Mutations at the interface between a minibinder and a Bacillales N-acetyltransferase domain

Target, an N-acetyltransferase domain-containing protein from Bacillales, possibly a single domain of it: MFVMTVNDKVSLQLLEPQHAAALFAIVDREREYLRQWLGWLDNTRSVQTQALFLFTALKQFAEGKGLTTGILYEDELCGTASINSYDPITKTATLGYWLSESHTGKGIATDVVRALMDYCFFERGMEVVEIRAAVGNIKSRAIAERLGFALQGTAHNAENLYGRWVDHAVYQMTRKAYNHN

Starting minibinder, 73 residues: MRRLRKNFSAYEEFMAILGDAYMQFINTGHLDEEAIAELVEIARDLTPEEKAEAADVVDEVFGPEIRDFILGQ

A model of the two together, with the target as the first chain:
């Protein structure tokens, strides 16, 4: 079983279809909160659709095309963190993450993103790690800025959030810049 | 080979392809016809119990017409 230790309180566990019920319980309970910046809430309608997406994610992991983990804080599932894609030409890995509202403000996402950067740069041989966040998603942008990602620009009309088009701020960290620290 | 590692069952492969097709349908409004054809082929290797479970999931995400097409109804 794939497990990545982040620190003494935080770990990442590879999500598999058997984790669907626990993950869906968070998603369904906090749907209104998560919907603010995540566009997939209305399509995760049951444990069965949650499991369906975990089957796909697991196949992508097996093919070397992505990684989808549950974030555990003190052994409690509290969100997900993923590598959504590896671009083999640019050697760029694009990250995604979300936390349960009850687990925000604890530095968890920052620690998780750092651990995924270590994995991308040193296990996967990536040259660039990318985070995209809606320009109004201040909390997500603050994680990238705190970690020293460089703002590359804005992608116009990058995502439709339930009828509202949002721009994405595009942040990148290079392996070279990361090694300086 | 490119579609499946040796340690994935037919059911697991079916569900992964179905999930990817559903995500593409959500994002574009279009069914991936190649994925649907692949699901038809994999369905031949499912047990009767696996077919019943798969049918329920296909019905939920794509409706009964697509369910019947893939699973031989």
């Amino acid at each position: 079983m794939f497990v990545m230790t982040v620190n003494d309180k935080v770990s990442l566990q590879l999500l598999e279809p058997q984790h669907a019920a626990a993950l869906f319980a968070i998603v369904d309970r906090e749907r209104e909160y998560l919907r603010q910046w995540l566009g997939w809430l209305d399509n995760t309608r049951s444990v069965q659709t949650q499991a369906l997406f975990l089957f796909t994610a697991l196949k992508q992991f097996a093919e070397g095309k992505g990684l989808t983990t549950g974030i555990l804080y003190e052994d409690e599932l509290c969100g997900t963190a993923s590598i959504n894609s590896y671009d083999p030409i640019t050697k760029t890995a694009t990250l995604g993450y979300w936390l349960s509202e009850s687990h925000t403000g604890k530095g968890i996402a920052t620690d998780v993103v750092r651990a995924l950067m270590d994995y991308c740069f040193f296990e996967r041989g990536m040259e660039v790690v990318e985070i995209r966040a809606a320009v109004g998603n201040i909390k997500s942008r603050a994680i990238a800025e705190r970690l020293g990602f460089a703002l590359q620009g804005t992608a116009h009309n990058a995502e439709n959030l339930y009828g509202r088009w949002v721009d994405h701020a595009v942040y990148q960290m290079t392996r070279k810049a990361y090694n300086h620290n | 080979m490119r579609r499946l590692r040796k340690n994935f069952s037919a059911y697991e492969e079916f569900m992964a392809i179905l999930g990817d097709a559903y995500m593409q349908f959500i994002n574009t409004g279009h069914l991936d016809e190649e994925a649907i054809a692949e699901l038809v082929e994999i369905a031949r290797d499912l047990t009767p119990e696996e077919k019943a479970e798969a049918a329920d999931v296909v019905d939920e995400v794509f409706g009964p017409e697509i369910r019947d097409f893939i699973l031989g109804q």

The site was a largely helical surface of the target. Leu52, Phe53, Phe55 and Leu58 formed a hydrophobic patch around Thr56, flanked by Asn43, Arg45, Ser46, Gln48 and Thr49 at one end and by Lys59, Ala62 and Glu63 at the other.

The binder covered this patch with its first helix, from Glu12 to Ile26. Its Phe8, in the preceding loop, reached toward target Ala62, while Val57 and Glu60 of its third helix met the opposite end of the site. None of these binders was made or assayed, so all structures and binding effects are predictions. Each mutant was built on the running best, initially the starting design, and compared with it.

1. The double mutant D20L/Y22S was predicted to bind worse. Binder Leu20 kept the hydrogen bond that Asp20 had made to target Thr56, as a main-chain bond needs no particular side chain. Further along the first helix, Tyr22 had rested against target Phe53, whereas the much smaller serine found no lasting partner. Lost aromatic packing was the likelier cause, although neither mutation was examined alone.

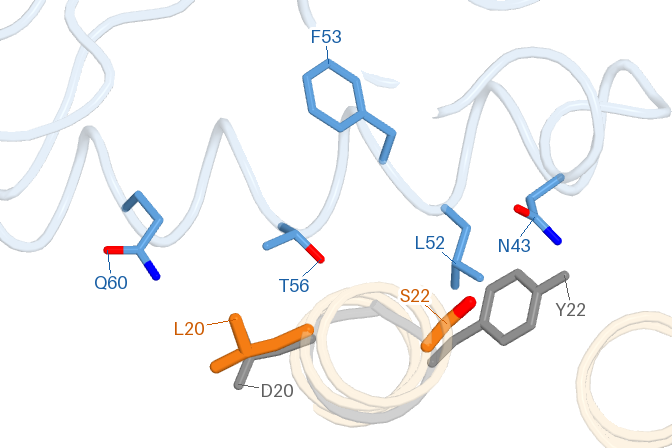
D20L and Y22S near target Asn43, Leu52, Phe53, Thr56 and Gln60, with old side chains in gray, new ones in orange and target residues in blue. The close-ups each come from a single predicted structure, whose polar contacts are dashed; the text follows the consensus of the predictions, so the two can differ.

2. F8L was strongly disfavored by the calculation. In the binder's loop, Phe8 had lain against target Leu58, Lys59 and Ala62, and leucine held none of these contacts. The binder shifted, so that its Glu12, Met15 and Ala16 left target Phe55, while its Tyr22 gained packing against target Thr49 and hydrogen bonds to Thr44 and the Asn43 backbone. Hydrophobicity alone seemed insufficient at position 8, where the broad ring probably helped to seat the adjoining helix.

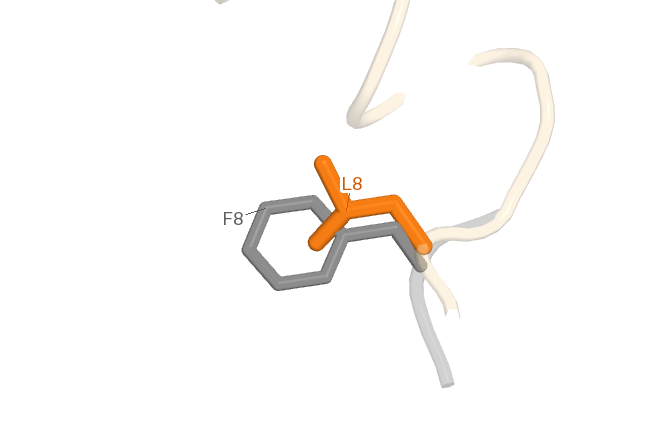
F8L, with the previous binder superimposed on the new pose.

3. With A16V, predicted binding was essentially unchanged, and the mutation was not retained. Valine in the binder's first helix packed against target Phe55 and Lys59 as alanine had, but the main-chain hydrogen bonds from binder residues 16 and 20 to target Thr56 disappeared. The position evidently had room for a small branched side chain, though it gained nothing overall from one.

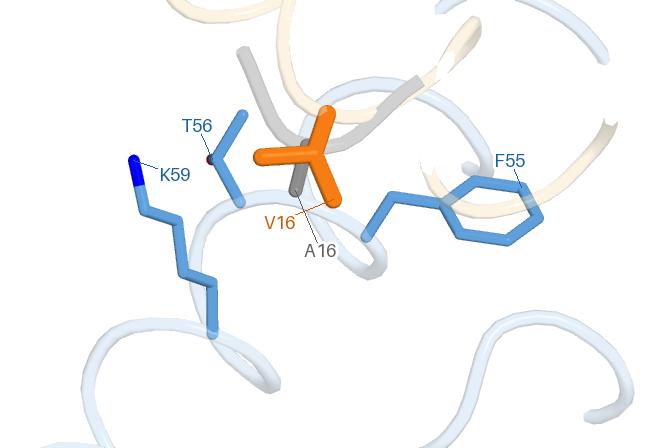
A16V beside target Phe55, Thr56 and Lys59.

4. R3A/E12A ranked about level with the running best and did not replace it. Arg3, in the binder's loop, had only grazed target Glu63, and alanine made no persistent contact there. In the first helix, Ala12 still met target Phe55, suggesting that this contact did not need the carboxylate of Glu12. The bond from the binder's Asp20 backbone to target Thr56 was again lost without evident cost.

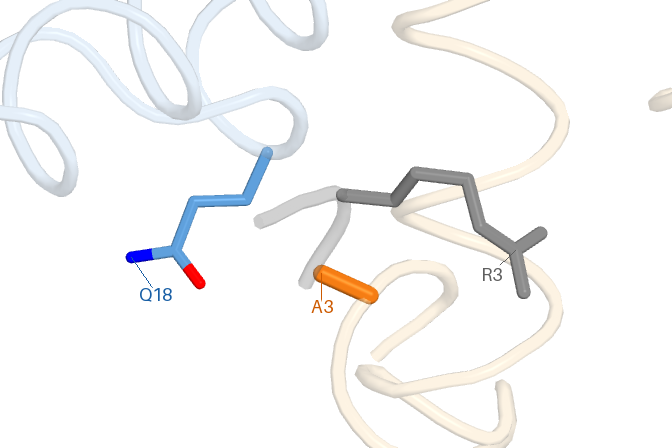
R3A with target Gln18, the previous binder overlaid on the new pose.

5. Combining G19I with I26F greatly reduced predicted binding. Both positions lay in the binder's first helix, where Gly19 had lightly touched target Leu52 and Thr56, and Ile26 had packed against target Asn43. The mutant could not be placed reliably, so its contacts were unknown. A glycine facing the target lets a helix approach closely, and isoleucine may have prevented this, but the larger ring at position 26 could also have contributed.

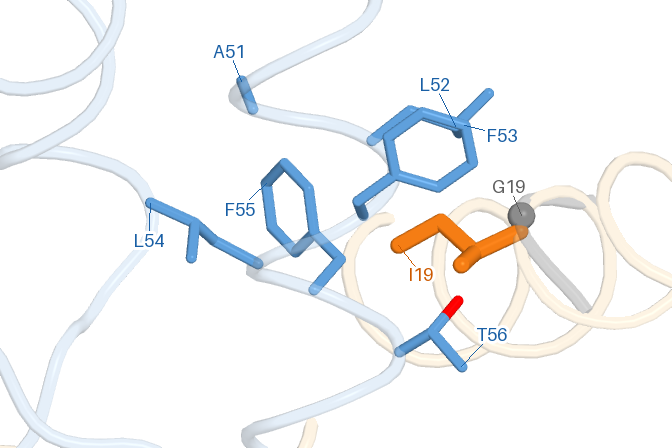
G19I superimposed on the earlier pose, among target residues Ala51 to Thr56.

6. The V57Y/E60T mutant ranked far worse. In the binder's third helix, Val57 had contacted target Leu52, while Glu60 had hydrogen-bonded to target Ser46 and lain against Thr49. No dependable model of the new complex emerged. Tyrosine may have been too large for the space that valine filled, or threonine too short to reach the polar rim, and the two effects could not be separated.

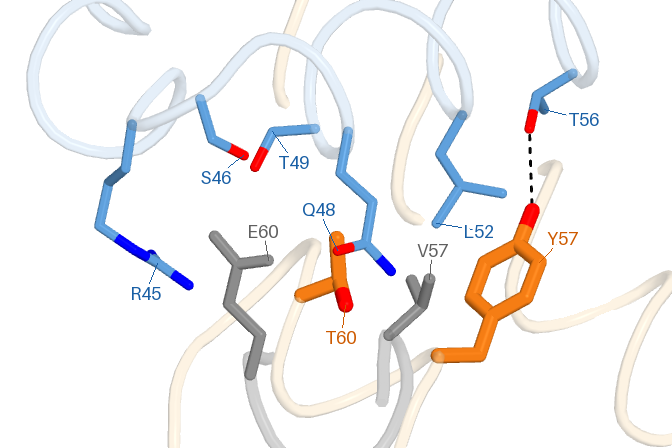
V57Y and E60T with target Arg45, Ser46, Gln48, Thr49, Leu52 and Thr56.

7. E12D together with A16P was predicted to bind much worse. Binder Asp12 lost the contact with target Phe55, and Pro16 merely brushed target Lys59, giving up alanine's packing and its bond to target Thr56. As the binder moved, its Phe8 left target Lys59 and Ala62, its Met15 left target Leu52, and its Tyr22 gained the same contacts as in mutant 2. Proline lacks an amide hydrogen and aspartate is a poor helix former, so either might have distorted the first helix.

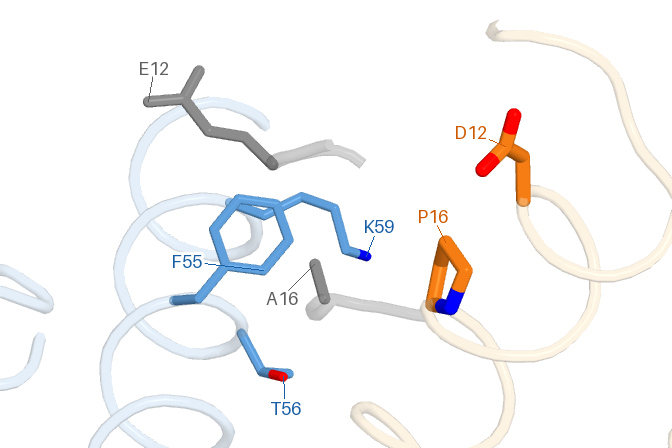
E12D and A16P near target Phe55, Thr56 and Lys59.

8. The calculation disfavored A16G. Without its methyl group, binder residue 16 made only glancing contact with target Phe55, Thr56 and Lys59, and a new contact between binder Met1 and target Tyr119 did not compensate. Taken with the valine and proline mutants, this suggested that position 16 needed a small packing group on a regular helical backbone.

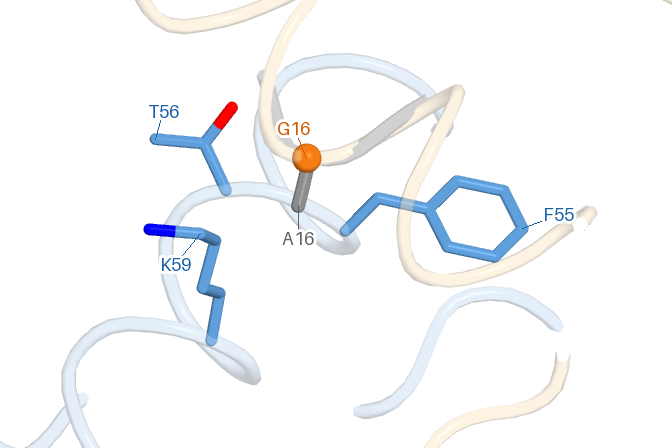
A16G alongside target Phe55, Thr56 and Lys59.

9. For R3Q/G19A, predicted binding was sharply reduced. Binder Gln3 lost a marginal contact with target Glu63, Ala19 now packed against target Leu52, and the binder's Asp20 backbone no longer bonded to target Thr56. These contacts did not explain so large an effect, since mutant 4 had tolerated losing both Arg3 and that bond. By inference, even a methyl group at position 19 may have crowded the interface, although G19A was not examined alone.

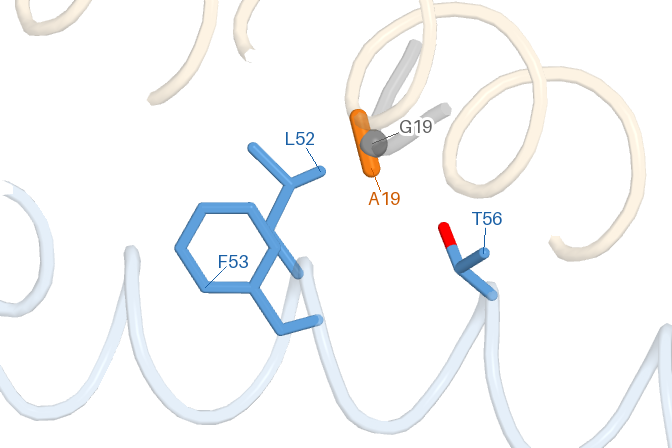
G19A facing target Leu52, Phe53 and Thr56.

10. R5L/D20E was favored by the calculation and became the running best, with both mutations carried forward. In the binder's loop, Arg5 had scarcely reached target Ala62 and Glu63, whereas Leu5 settled against target Lys59 and Glu63. Binder Glu20 kept the main-chain bond to target Thr56 and, being a methylene longer than aspartate, both packed against Lys59 and formed a salt bridge with it. It also approached the like charge of target Glu63. Fuller engagement of the lysine plausibly outweighed that repulsion, but the credit could not be divided between the mutations.

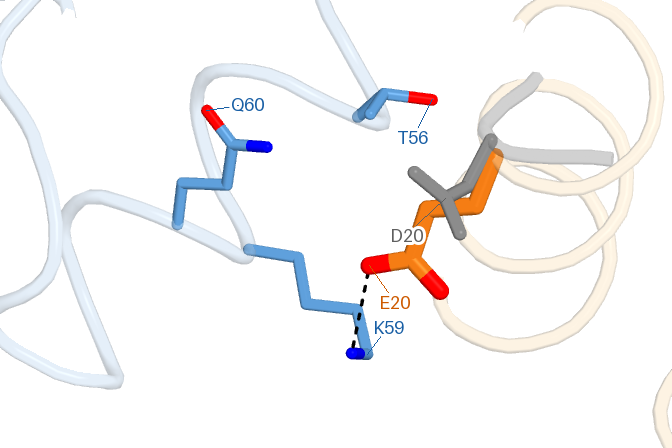
D20E with target Thr56, Lys59 and Gln60.

11. F8I/E12W ranked worse than the new running best. Binder Trp12 kept the contact with target Phe55 and extended to Leu58, but Ile8 lost the hold that phenylalanine had on target Leu58, Lys59 and Ala62. The parallel with F8L pointed to the missing ring at position 8, leaving the value of the tryptophan itself unresolved.

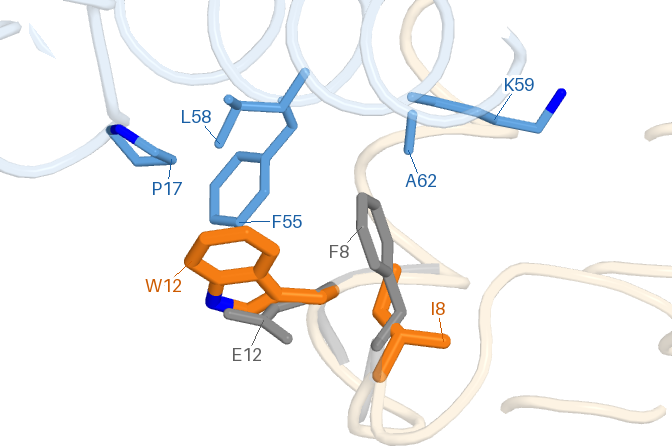
F8I and E12W among target Pro17, Phe55, Leu58, Lys59 and Ala62.

12. M15E paired with V57G was heavily disfavored. Met15 of the binder's first helix had covered target Leu52 and Phe55, and Val57 of its third had met target Gln48 and Leu52. The mutant's position on the target was too uncertain to assign contacts. Placing a charge against a hydrophobic patch is usually costly, and glycine both removes packing and loosens a helix, so either mutation could have been responsible.

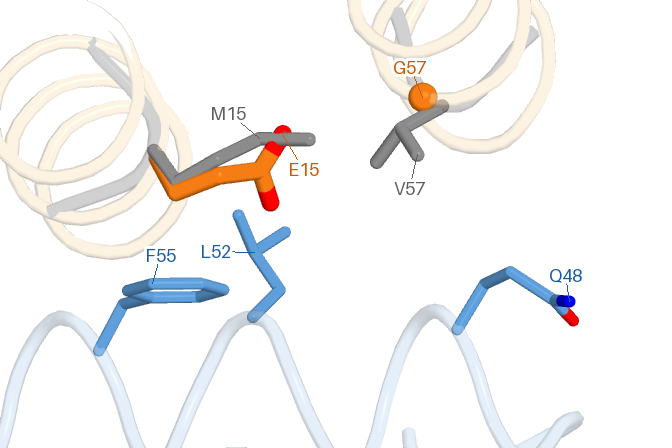
M15E and V57G overlaid on the earlier pose, with target Gln48, Leu52 and Phe55.

13. F8Y reduced predicted binding. Binder Tyr8 formed hydrogen bonds to the backbone of target Leu58 and Lys59 and still lay against Lys59, but it lost phenylalanine's packing against Leu58 and Ala62. Accommodating the hydroxyl probably displaced the ring, and the new bonds may have done little more than repay the cost of removing that group from water.

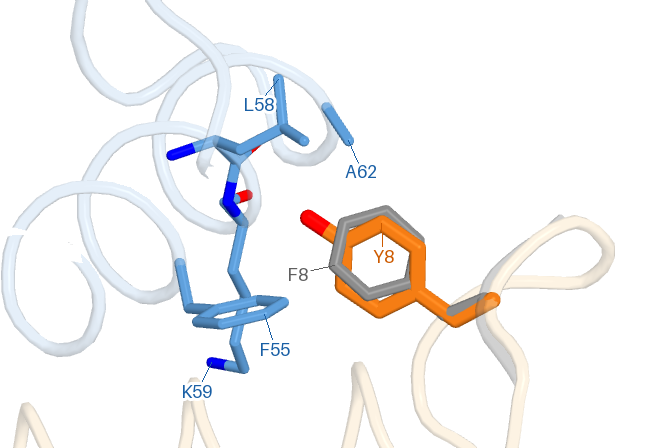
F8Y beside target Phe55, Leu58, Lys59 and Ala62.

14. The G19D/Y22F mutant was predicted to bind far worse. In the running best, binder Tyr22 had hydrogen-bonded to target Arg45 and packed against Phe53, while binder Gly19 had skimmed target Leu52 and Thr56. The mutant gave no trustworthy binding geometry. Phenylalanine lacked the hydroxyl for that bond, and aspartate brought bulk and charge next to a nonpolar surface. Every replacement of Gly19 had accompanied a large loss, which implicated size, although each came with a second mutation.

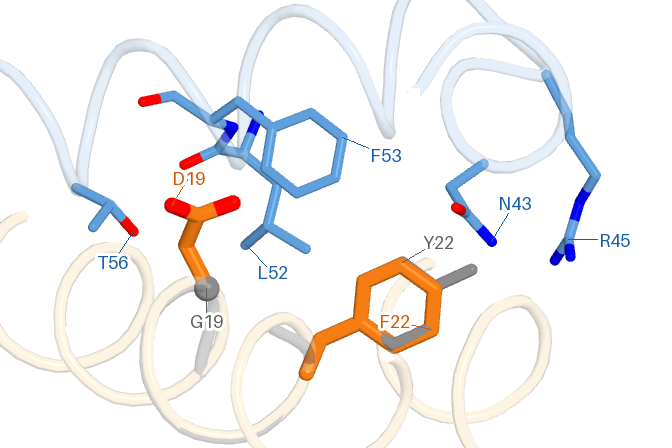
G19D and Y22F placed on the earlier pose, with target Asn43, Arg45, Leu52, Phe53 and Thr56.

15. With E13L, predicted binding was improved, and the mutation was kept. Glu13, in the binder's first helix, had made no stable contact, whereas leucine packed against target Lys59, presumably along its hydrocarbon stem. Binder Arg2 also came to rest on target Phe61 and Ala62, despite the nearby positive charge of target Arg124. The gain probably came from extending the packed surface at this end of the site.

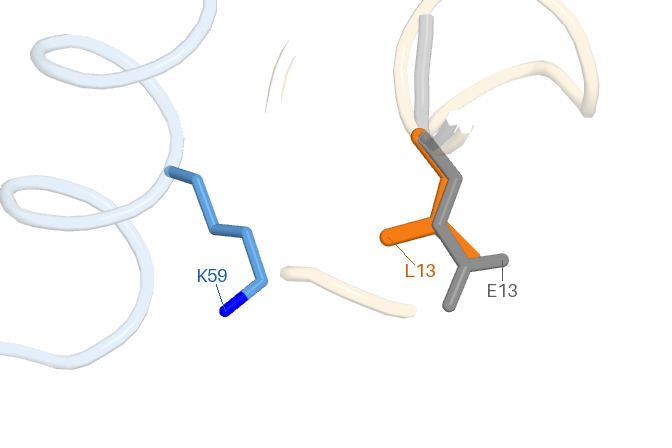
E13L next to target Lys59.

The best design overall carried R5L, E13L and D20E. It ranked far better than the starting design, and its interface was predicted with confidence.

Final sequence: MRRLLKNFSAYELFMAILGEAYMQFINTGHLDEEAIAELVEIARDLTPEEKAEAADVVDEVFGPEIRDFILGQ

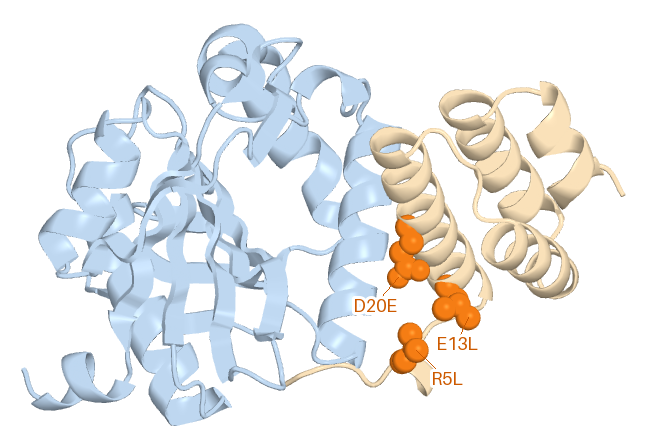
The final complex, with the target in pale blue, the binder in pale orange and the side chains introduced by R5L, E13L and D20E as orange spheres.

Against this target, the predictions favored a helix laid closely over the hydrophobic patch. Binder Met15 and Leu18 supplied nonpolar cover for target Leu52, binder Tyr22 and Met23 met target Phe53, and binder Tyr11, Glu12, Met15 and Ala16 surrounded target Phe55. The binder appeared to need glycine at position 19 and a small side chain, alanine or valine, at 16, while position 12 tolerated alanine. On either side, the favored residues were phenylalanine at loop position 8 and, in the third helix, a compact valine at 57 and a long, hydrogen-bonding glutamate at 60. The predicted gains centered on target Lys59, with binder leucines at 5 and 13 packing against it and a glutamate at 20 pairing with its charge.

The predictions directly disfavored leucine or tyrosine at binder position 8 and glycine at 16. On the less certain evidence of paired mutations, they also argued against adding a side chain at 19, removing the ring at 22, placing proline at 16 or a charge at 15, shortening residue 60, and making residue 57 much larger or smaller.